Biochemist: Which surface does the nanobody cover on this bacterial family 2 glycosyltransferase?

The target sequence: MQHLVSIIMPCYNSENYIEEAIKSVIGQTYENWELIIIDDCSNDNSISIVKKYCMQDKRILFYQNEKNIGTAKTRNKGVEFAKGQYIAFLDSDDIWYKEKLNKQVFF

The starting nanobody, numbered sequentially rather than by an antibody scheme: QVQLQESGGGLVQPGGSLRLSCAASGSKFIFRYMGWYRQAPGKQRELVAAIQSSGFTAYADSVKGRFTISRDNAKNTVYLQMNSLKPEDTAVYYCTARDFYTGEDYWGQGTQVTVSS

Here is the predicted structure of the unmutated complex.
């Protein structure tokens, strides 16, 4: 039985990085996650990239701030949307190795 | 037990319109993701449109500008307004929803849409 992990990803002007970050979540061997991406008013291709992945994977949720409020406040909003028993954070310019969640959920 | 029930399919002439509805029963939770897929004979099931409880929507390129997805969160119901229908839109349309707590995907039985003169 796998508990739900909510993965919080604040996003701002990350068009060069966010695709690989999203792929590292999709590639996790632990499968029961939701990826909550909160866009902080990006004006580059970040939103288009996120939309593509939302069409490919139902576990990816997209929220958008009405104005730029900064990374810390955006992350806090992501926590408010989370429904998982566990919460994890992944910046839009970072990547996880494929066993990351499995190792953290067990210890 | 969660059940999805589609309605609104039928036969329509090219250029016409249909509105599909899908009501979810057996859940007290608002689904965070609902959507429509379609499958034409001999083809793979493909995403048509998706809507999240946040209001975010996404569309397949082949239907952008012609189809509109919407939802009524109070009724756990999703709608697909299909305008300017073409023969290539002929397919069985399936409603889907995901229960994020359990990780389960639910599918309706499908409703036939036929676009023919």
């Amino acid at each position: 039985m796998q508990h739900l992990v909510s993965i919080i990803m604040p996003c701002y002007n990350s068009e060069n990085y966010i695709e690989e970050a999203i792929k590292s979540v999709i590639g996790q061997t632990y499968e029961n996650w939701e990826l909550i991406i909160i866009d902080d008013c990006s004006n580059d291709n970040s939103i288009s990239i996120v939309k593509k992945y939302c069409m490919q994977d139902k576990r990816i949720l997209f929220y958008q701030n009405e104005k730029n409020i900064g990374t810390a406040k955006t992350r806090n909003k992501g926590v408010e949307f989370a429904k998982g028993q566990y919460i994890a954070f992944l910046d839009s310019d970072d990547i996880w190795y494929k066993e990351k969640l499995n190792k953290q959920v067990f210890f | 037990q969660v059940q999805l029930q589609e309605s609104g399919g039928g036969l329509v002439q090219p250029g016409g319109s249909l509105r599909l509805s899908c009501a979810a029963s057996g859940s007290k939770f608002i689904f965070r993701y609902m959507g429509w897929y379609r499958q034409a004979p001999g083809k793979q099931r493909e995403l048509v449109a998706a809507i999240q409880s946040s209001g975010f929507t996404a569309y397949a390129d082949s239907v952008k500008g012609r189809f509109t997805i919407s939802r009524d969160n109070a009724k756990n119901t999703v709608y697909l307004q299909m305008n300017s229908l073409k023969p290539e839109d002929t397919a069985v349309y399936y409603c889907t929803a995901r229960d994020f707590y359990t990780g389960e995907d639910y599918w309706g039985q499908g409703t036939q849409v036929t676009v023919s003169s």

Structural biologist: It covers the target strand containing L61, F62 and Y63, with C54, M55 and K58 on one side and E34, F81 and K83 on the other. All structures and binding outcomes here are computed, not measured.

Biochemist: What does A58L+R98Y do to the nanobody?

Structural biologist: It ranks higher and becomes the parent, the design that later edits build on. In CDR2, leucine keeps alanine's contact with target M55 and also reaches C54. In CDR3, tyrosine lies against target K58 and R59 as arginine did, but without a positive charge beside R59. Better packing and less repulsion could both contribute.

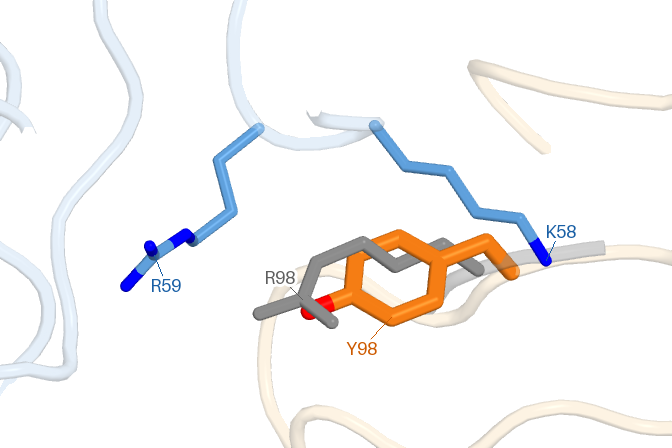
R98Y near target K58 and R59, with the old side chain gray, the new one orange and target residues blue. Each close-up shows one of several predicted models, with close polar atoms joined by dashes; some don't hold up in repeat predictions, and the text doesn't count them.

Biochemist: And Y33I+F100R?

Structural biologist: It ranks about level, so the parent stays. Isoleucine in CDR1 preserves tyrosine's contact with target K58. In CDR3, arginine trades phenylalanine's packing on target E34, R59 and L61 for L4, while binder Y98 loses target R59.

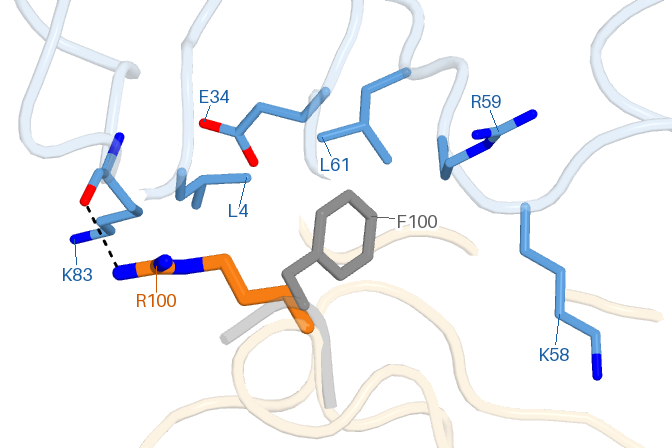
F100R with target L4, E34, R59 and L61.

Biochemist: How does Y33E+D105S fare?

Structural biologist: Predicted affinity falls. Glutamate replaces tyrosine's packing on target K58 with a salt bridge, but serine gives up the one CDR3's D105 made to that lysine. Binder R32 also loses hydrogen bonds to target Y63 and F81. Relocating the bridge apparently fails to cover these losses.

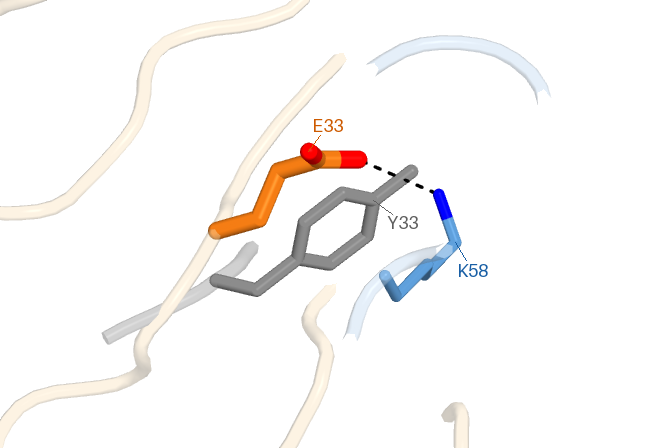
Y33E beside target K58.

Biochemist: What about R32Y+L58Y?

Structural biologist: It ranks far lower, and the complex cannot be placed reliably. Tyrosine cannot reproduce the salt bridge from CDR1's R32 to target E34, and a ring may crowd leucine's spot on target C54 and M55. Either could be responsible.

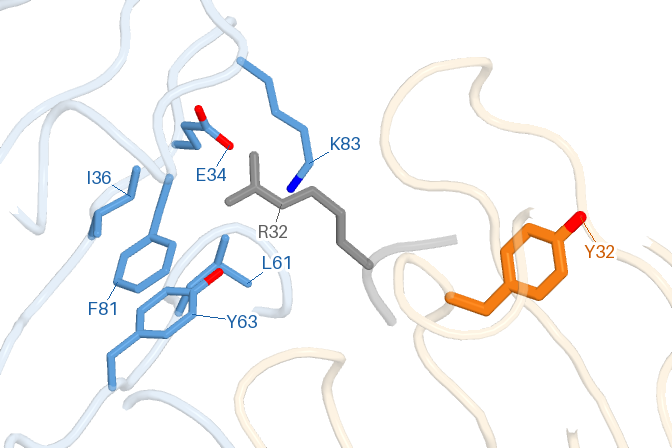
R32Y with target E34, L61, Y63, F81 and K83.

Biochemist: And L58K+Y59F, in CDR2?

Structural biologist: This variant is far inferior by the score, with no dependable binding geometry. Binder Y59 only grazed target M55, so I would sooner suspect lysine, which brings charge to the nonpolar patch leucine covered.

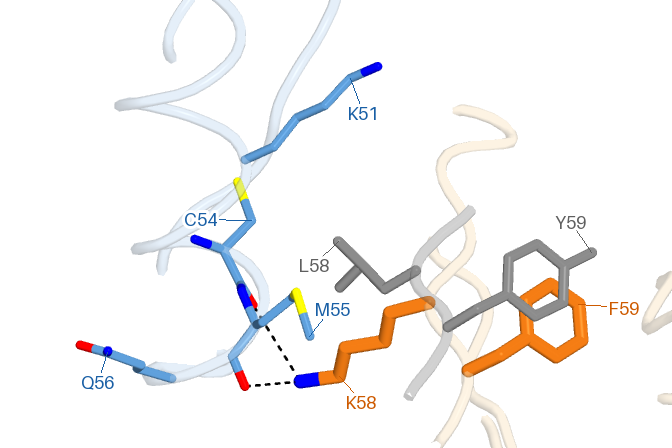
L58K+Y59F near target C54 and M55.

Biochemist: What happens with Q52F+S54G?

Structural biologist: It is predicted to bind much worse, and its placement is uncertain. In the parent's CDR2, Q52 hydrogen-bonds to the backbone of target I60 and F62, and S54 to that of F62. Neither replacement has a side chain able to do that, so the strand probably loses its anchors.

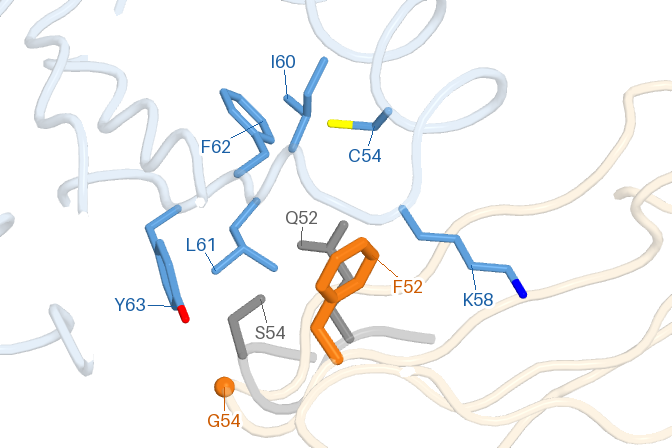
Q52F+S54G along target I60, L61, F62 and Y63.

Biochemist: How about Y33Q+Y98E?

Structural biologist: Predicted affinity falls sharply, leaving no trustworthy pose. Both tyrosines rested on target K58, and Y98 on R59 too. Glutamate might seem suited to those charges, but their long hydrocarbon stems may need nonpolar cover.

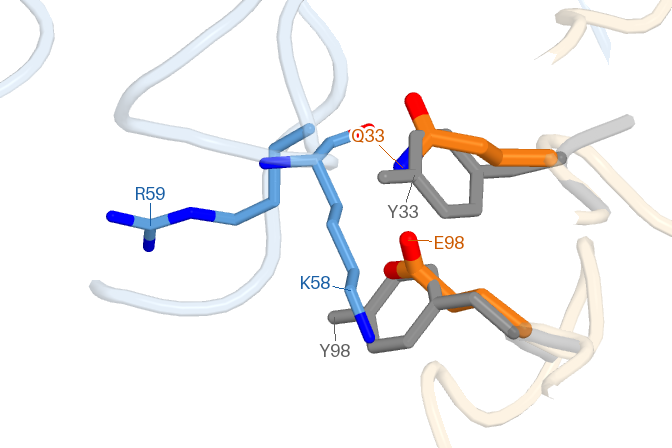
Y33Q+Y98E laid onto the parent's pose, beside target K58 and R59.

Biochemist: What comes of I30N+S54T+T57R+F100R?

Structural biologist: It is superior by the score, and all four edits carry forward. Threonine keeps serine's hydrogen bond to target F62 and packs against L61, F62 and F81 instead of Y63. R100 exchanges phenylalanine's packing for a salt bridge to target E34, a hydrogen bond to the F81 backbone and contact with K83. Binder positions 30 and 57 make no steady contact before or after. F100R brought no gain alongside Y33I, so any benefit may depend on its partners.

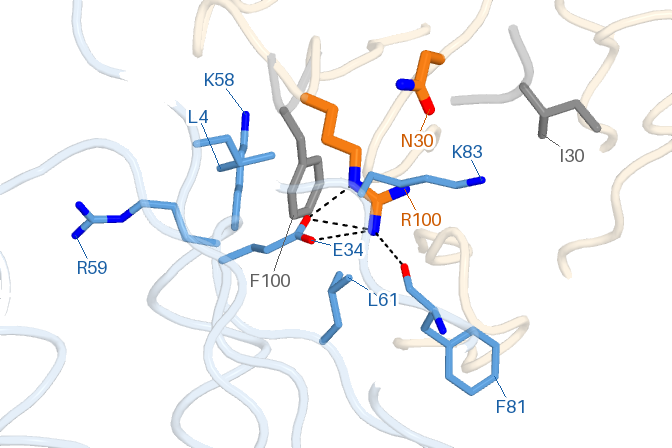
I30N+F100R, with target E34, L61, F81 and K83.

Biochemist: And Q52W+L58M?

Structural biologist: It ranks much lower, without a credible docked arrangement. Methionine is a mild substitute for leucine on target C54 and M55. Tryptophan seems likelier to be at fault, being bulky and unable to copy glutamine's paired backbone hydrogen bonds.

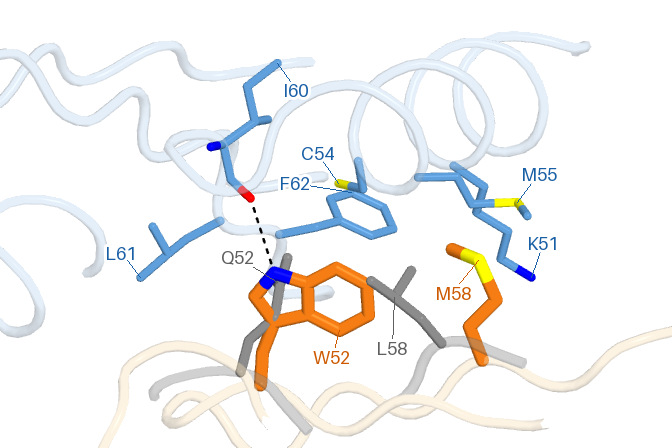
Q52W+L58M with target C54, M55, I60 and F62.

Biochemist: What does T54V+F56L give?

Structural biologist: A large fall in predicted affinity. Valine has threonine's shape but no hydroxyl, so the hydrogen bond to target F62 goes and only packing on F81 remains. Leucine, also in CDR2, keeps the ring's contact with target F62 but swaps K51 for C54. I suspect the hydroxyl, though the smaller leucine may cost something too.

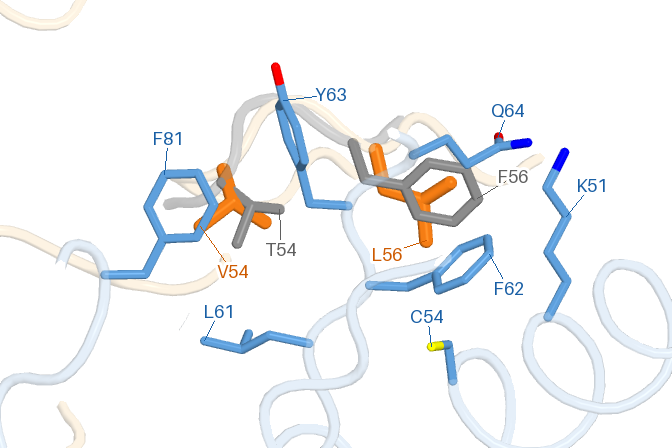
T54V+F56L with target K51, C54, F62 and F81.

Biochemist: What about F31I+Y33I, in CDR1?

Structural biologist: It is predicted to bind better and becomes the parent. Binder position 31 has no steady contact either way, and I33 meets target K58 as tyrosine did. Binder R100 leaves target E34 and K83 for L4 and hydrogen bonds to N32 and the W33 backbone. The contacts don't clearly explain the gain.

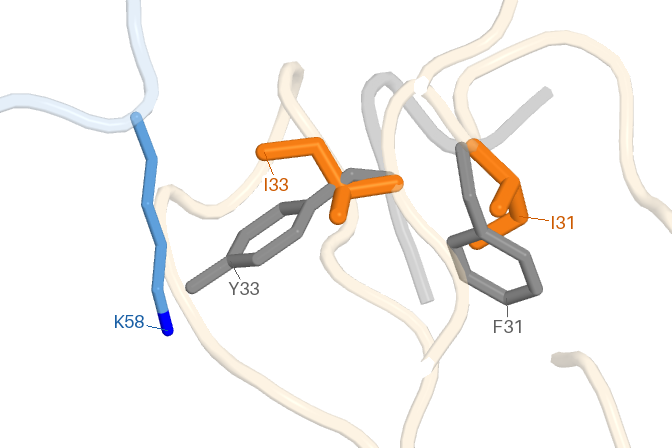
F31I+Y33I near target K58.

Biochemist: And Y98H+R100H?

Structural biologist: That variant ranks lower. H98 still touches target K58, but H100 merely packs on E34, giving up arginine's contacts with target L4 and R59 and its hydrogen bonds to N32 and W33. Histidine may be too short for that role.

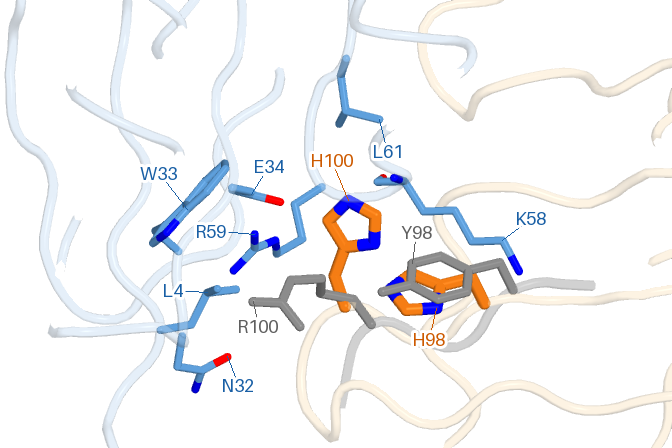
Y98H+R100H with target L4, N32, W33, E34 and K58.

Biochemist: How does R32E+L58T do?

Structural biologist: It is predicted to bind far worse. The salt bridge to target E34 becomes a meeting of negative charges. Threonine loses target C54 and only skims M55, which framework L47 also stops contacting. Repulsion and thinner packing probably both hurt.

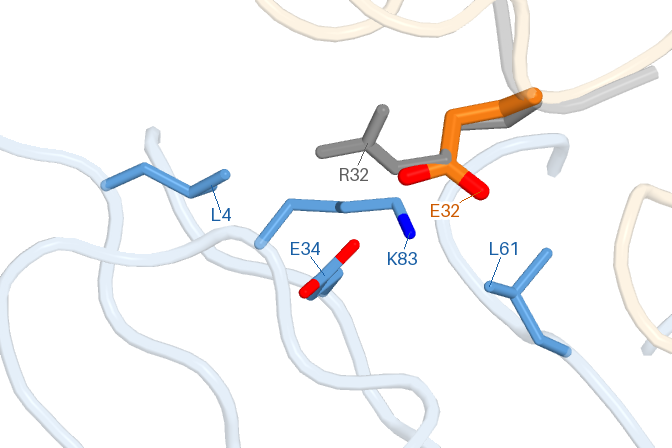
R32E with target E34, L61 and K83.

Biochemist: And Q52V+R100S?

Structural biologist: It is much inferior by the score, with no convincing orientation on the target. Valine cannot make glutamine's hydrogen bonds, and serine lacks arginine's reach toward target N32 and W33, so two anchors presumably go together.

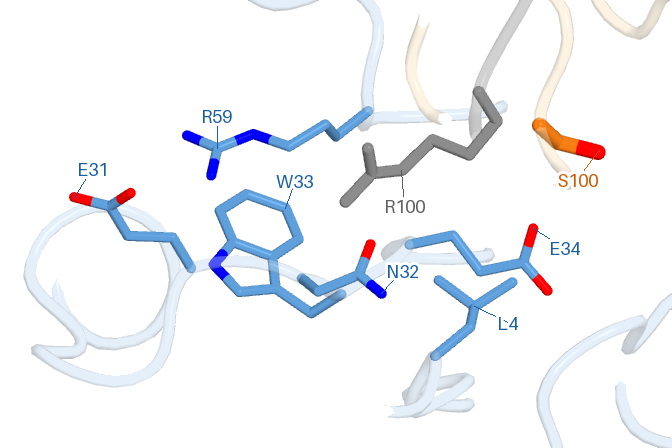
R100S with target L4, N32, W33 and R59.

Biochemist: What of R32S+S53I?

Structural biologist: Predicted affinity rises, making this the parent. S32 keeps arginine's contact with target L61, dropping both the salt bridge to E34 and the like-charge pairing with K83. Binder R100 leaves target L4, N32 and W33 to bridge E34 and bond to the F81 backbone, so one arginine may suffice here. In CDR2, I53 brushes target L61 as serine did, and now F81 too.

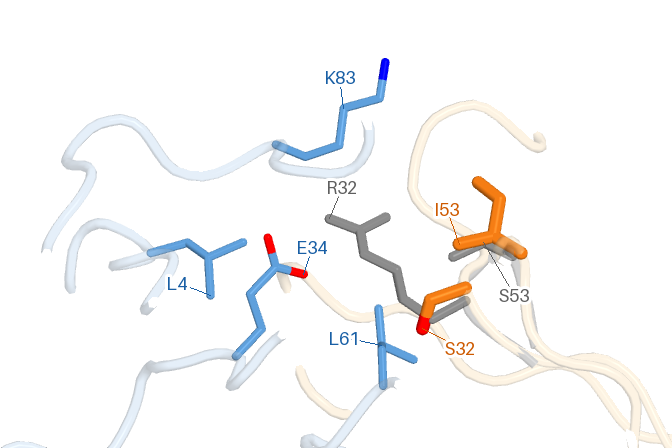
R32S+S53I with target E34, L61 and K83.

Biochemist: And S32G+Y59F?

Structural biologist: It ranks lower. Glycine all but loses serine's contact with target L61 and may loosen CDR1. Binder position 59 hardly reaches target M55 with either ring, although its hydroxyl could matter indirectly.

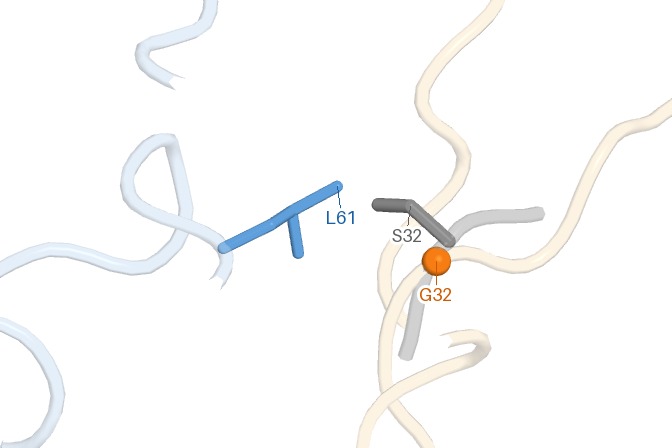
S32G beside target L61.

Biochemist: Which design comes out best overall?

Structural biologist: The R32S+S53I variant, which ranks far higher than the start and has a confidently predicted interface. Altogether it carries I30N+F31I+R32S+Y33I+S53I+S54T+T57R+A58L+R98Y+F100R.

Its sequence: QVQLQESGGGLVQPGGSLRLSCAASGSKFNISIMGWYRQAPGKQRELVAAIQITGFRLYADSVKGRFTISRDNAKNTVYLQMNSLKPEDTAVYYCTAYDRYTGEDYWGQGTQVTVSS

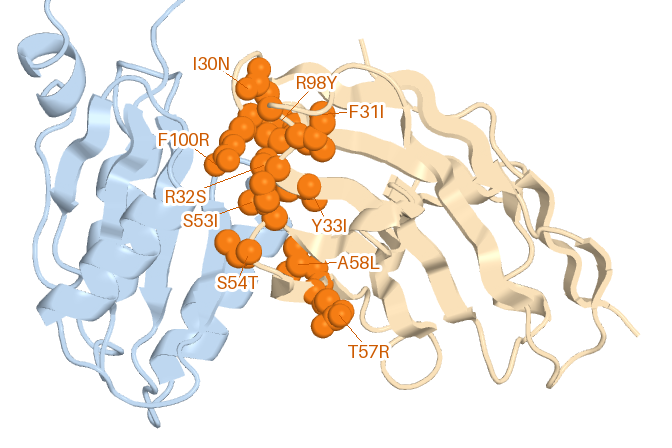
The final complex, with the target pale blue, the binder pale orange and side chains that differ from the start as orange spheres.

Biochemist: So what does this target want from a binder?

Structural biologist: Edits always came in groups, so individual roles are inferences. The predictions favor hydrogen bonds to the target strand's backbone, from glutamine at binder position 52 and a small hydroxyl side chain at 54. Beside them, nonpolar F56, L58 and framework L47 cover target K51, C54, M55 and F62.

Target K58 is best served by packing from binder I33 and Y98, plus a salt bridge from D105. On the other flank, the predictions favor R100 facing target E34 and F81, with S32 against L61. Binder F29 adds contact with target K83, and Y101 with L4 and Q85.

They disfavor hydrophobic replacements at binder 52, losing the hydroxyl at 54, and charged, polar or aromatic residues at 58. Also avoid glutamate at 32, 33 or 98, tyrosine or glycine at 32, and short polar side chains at 100.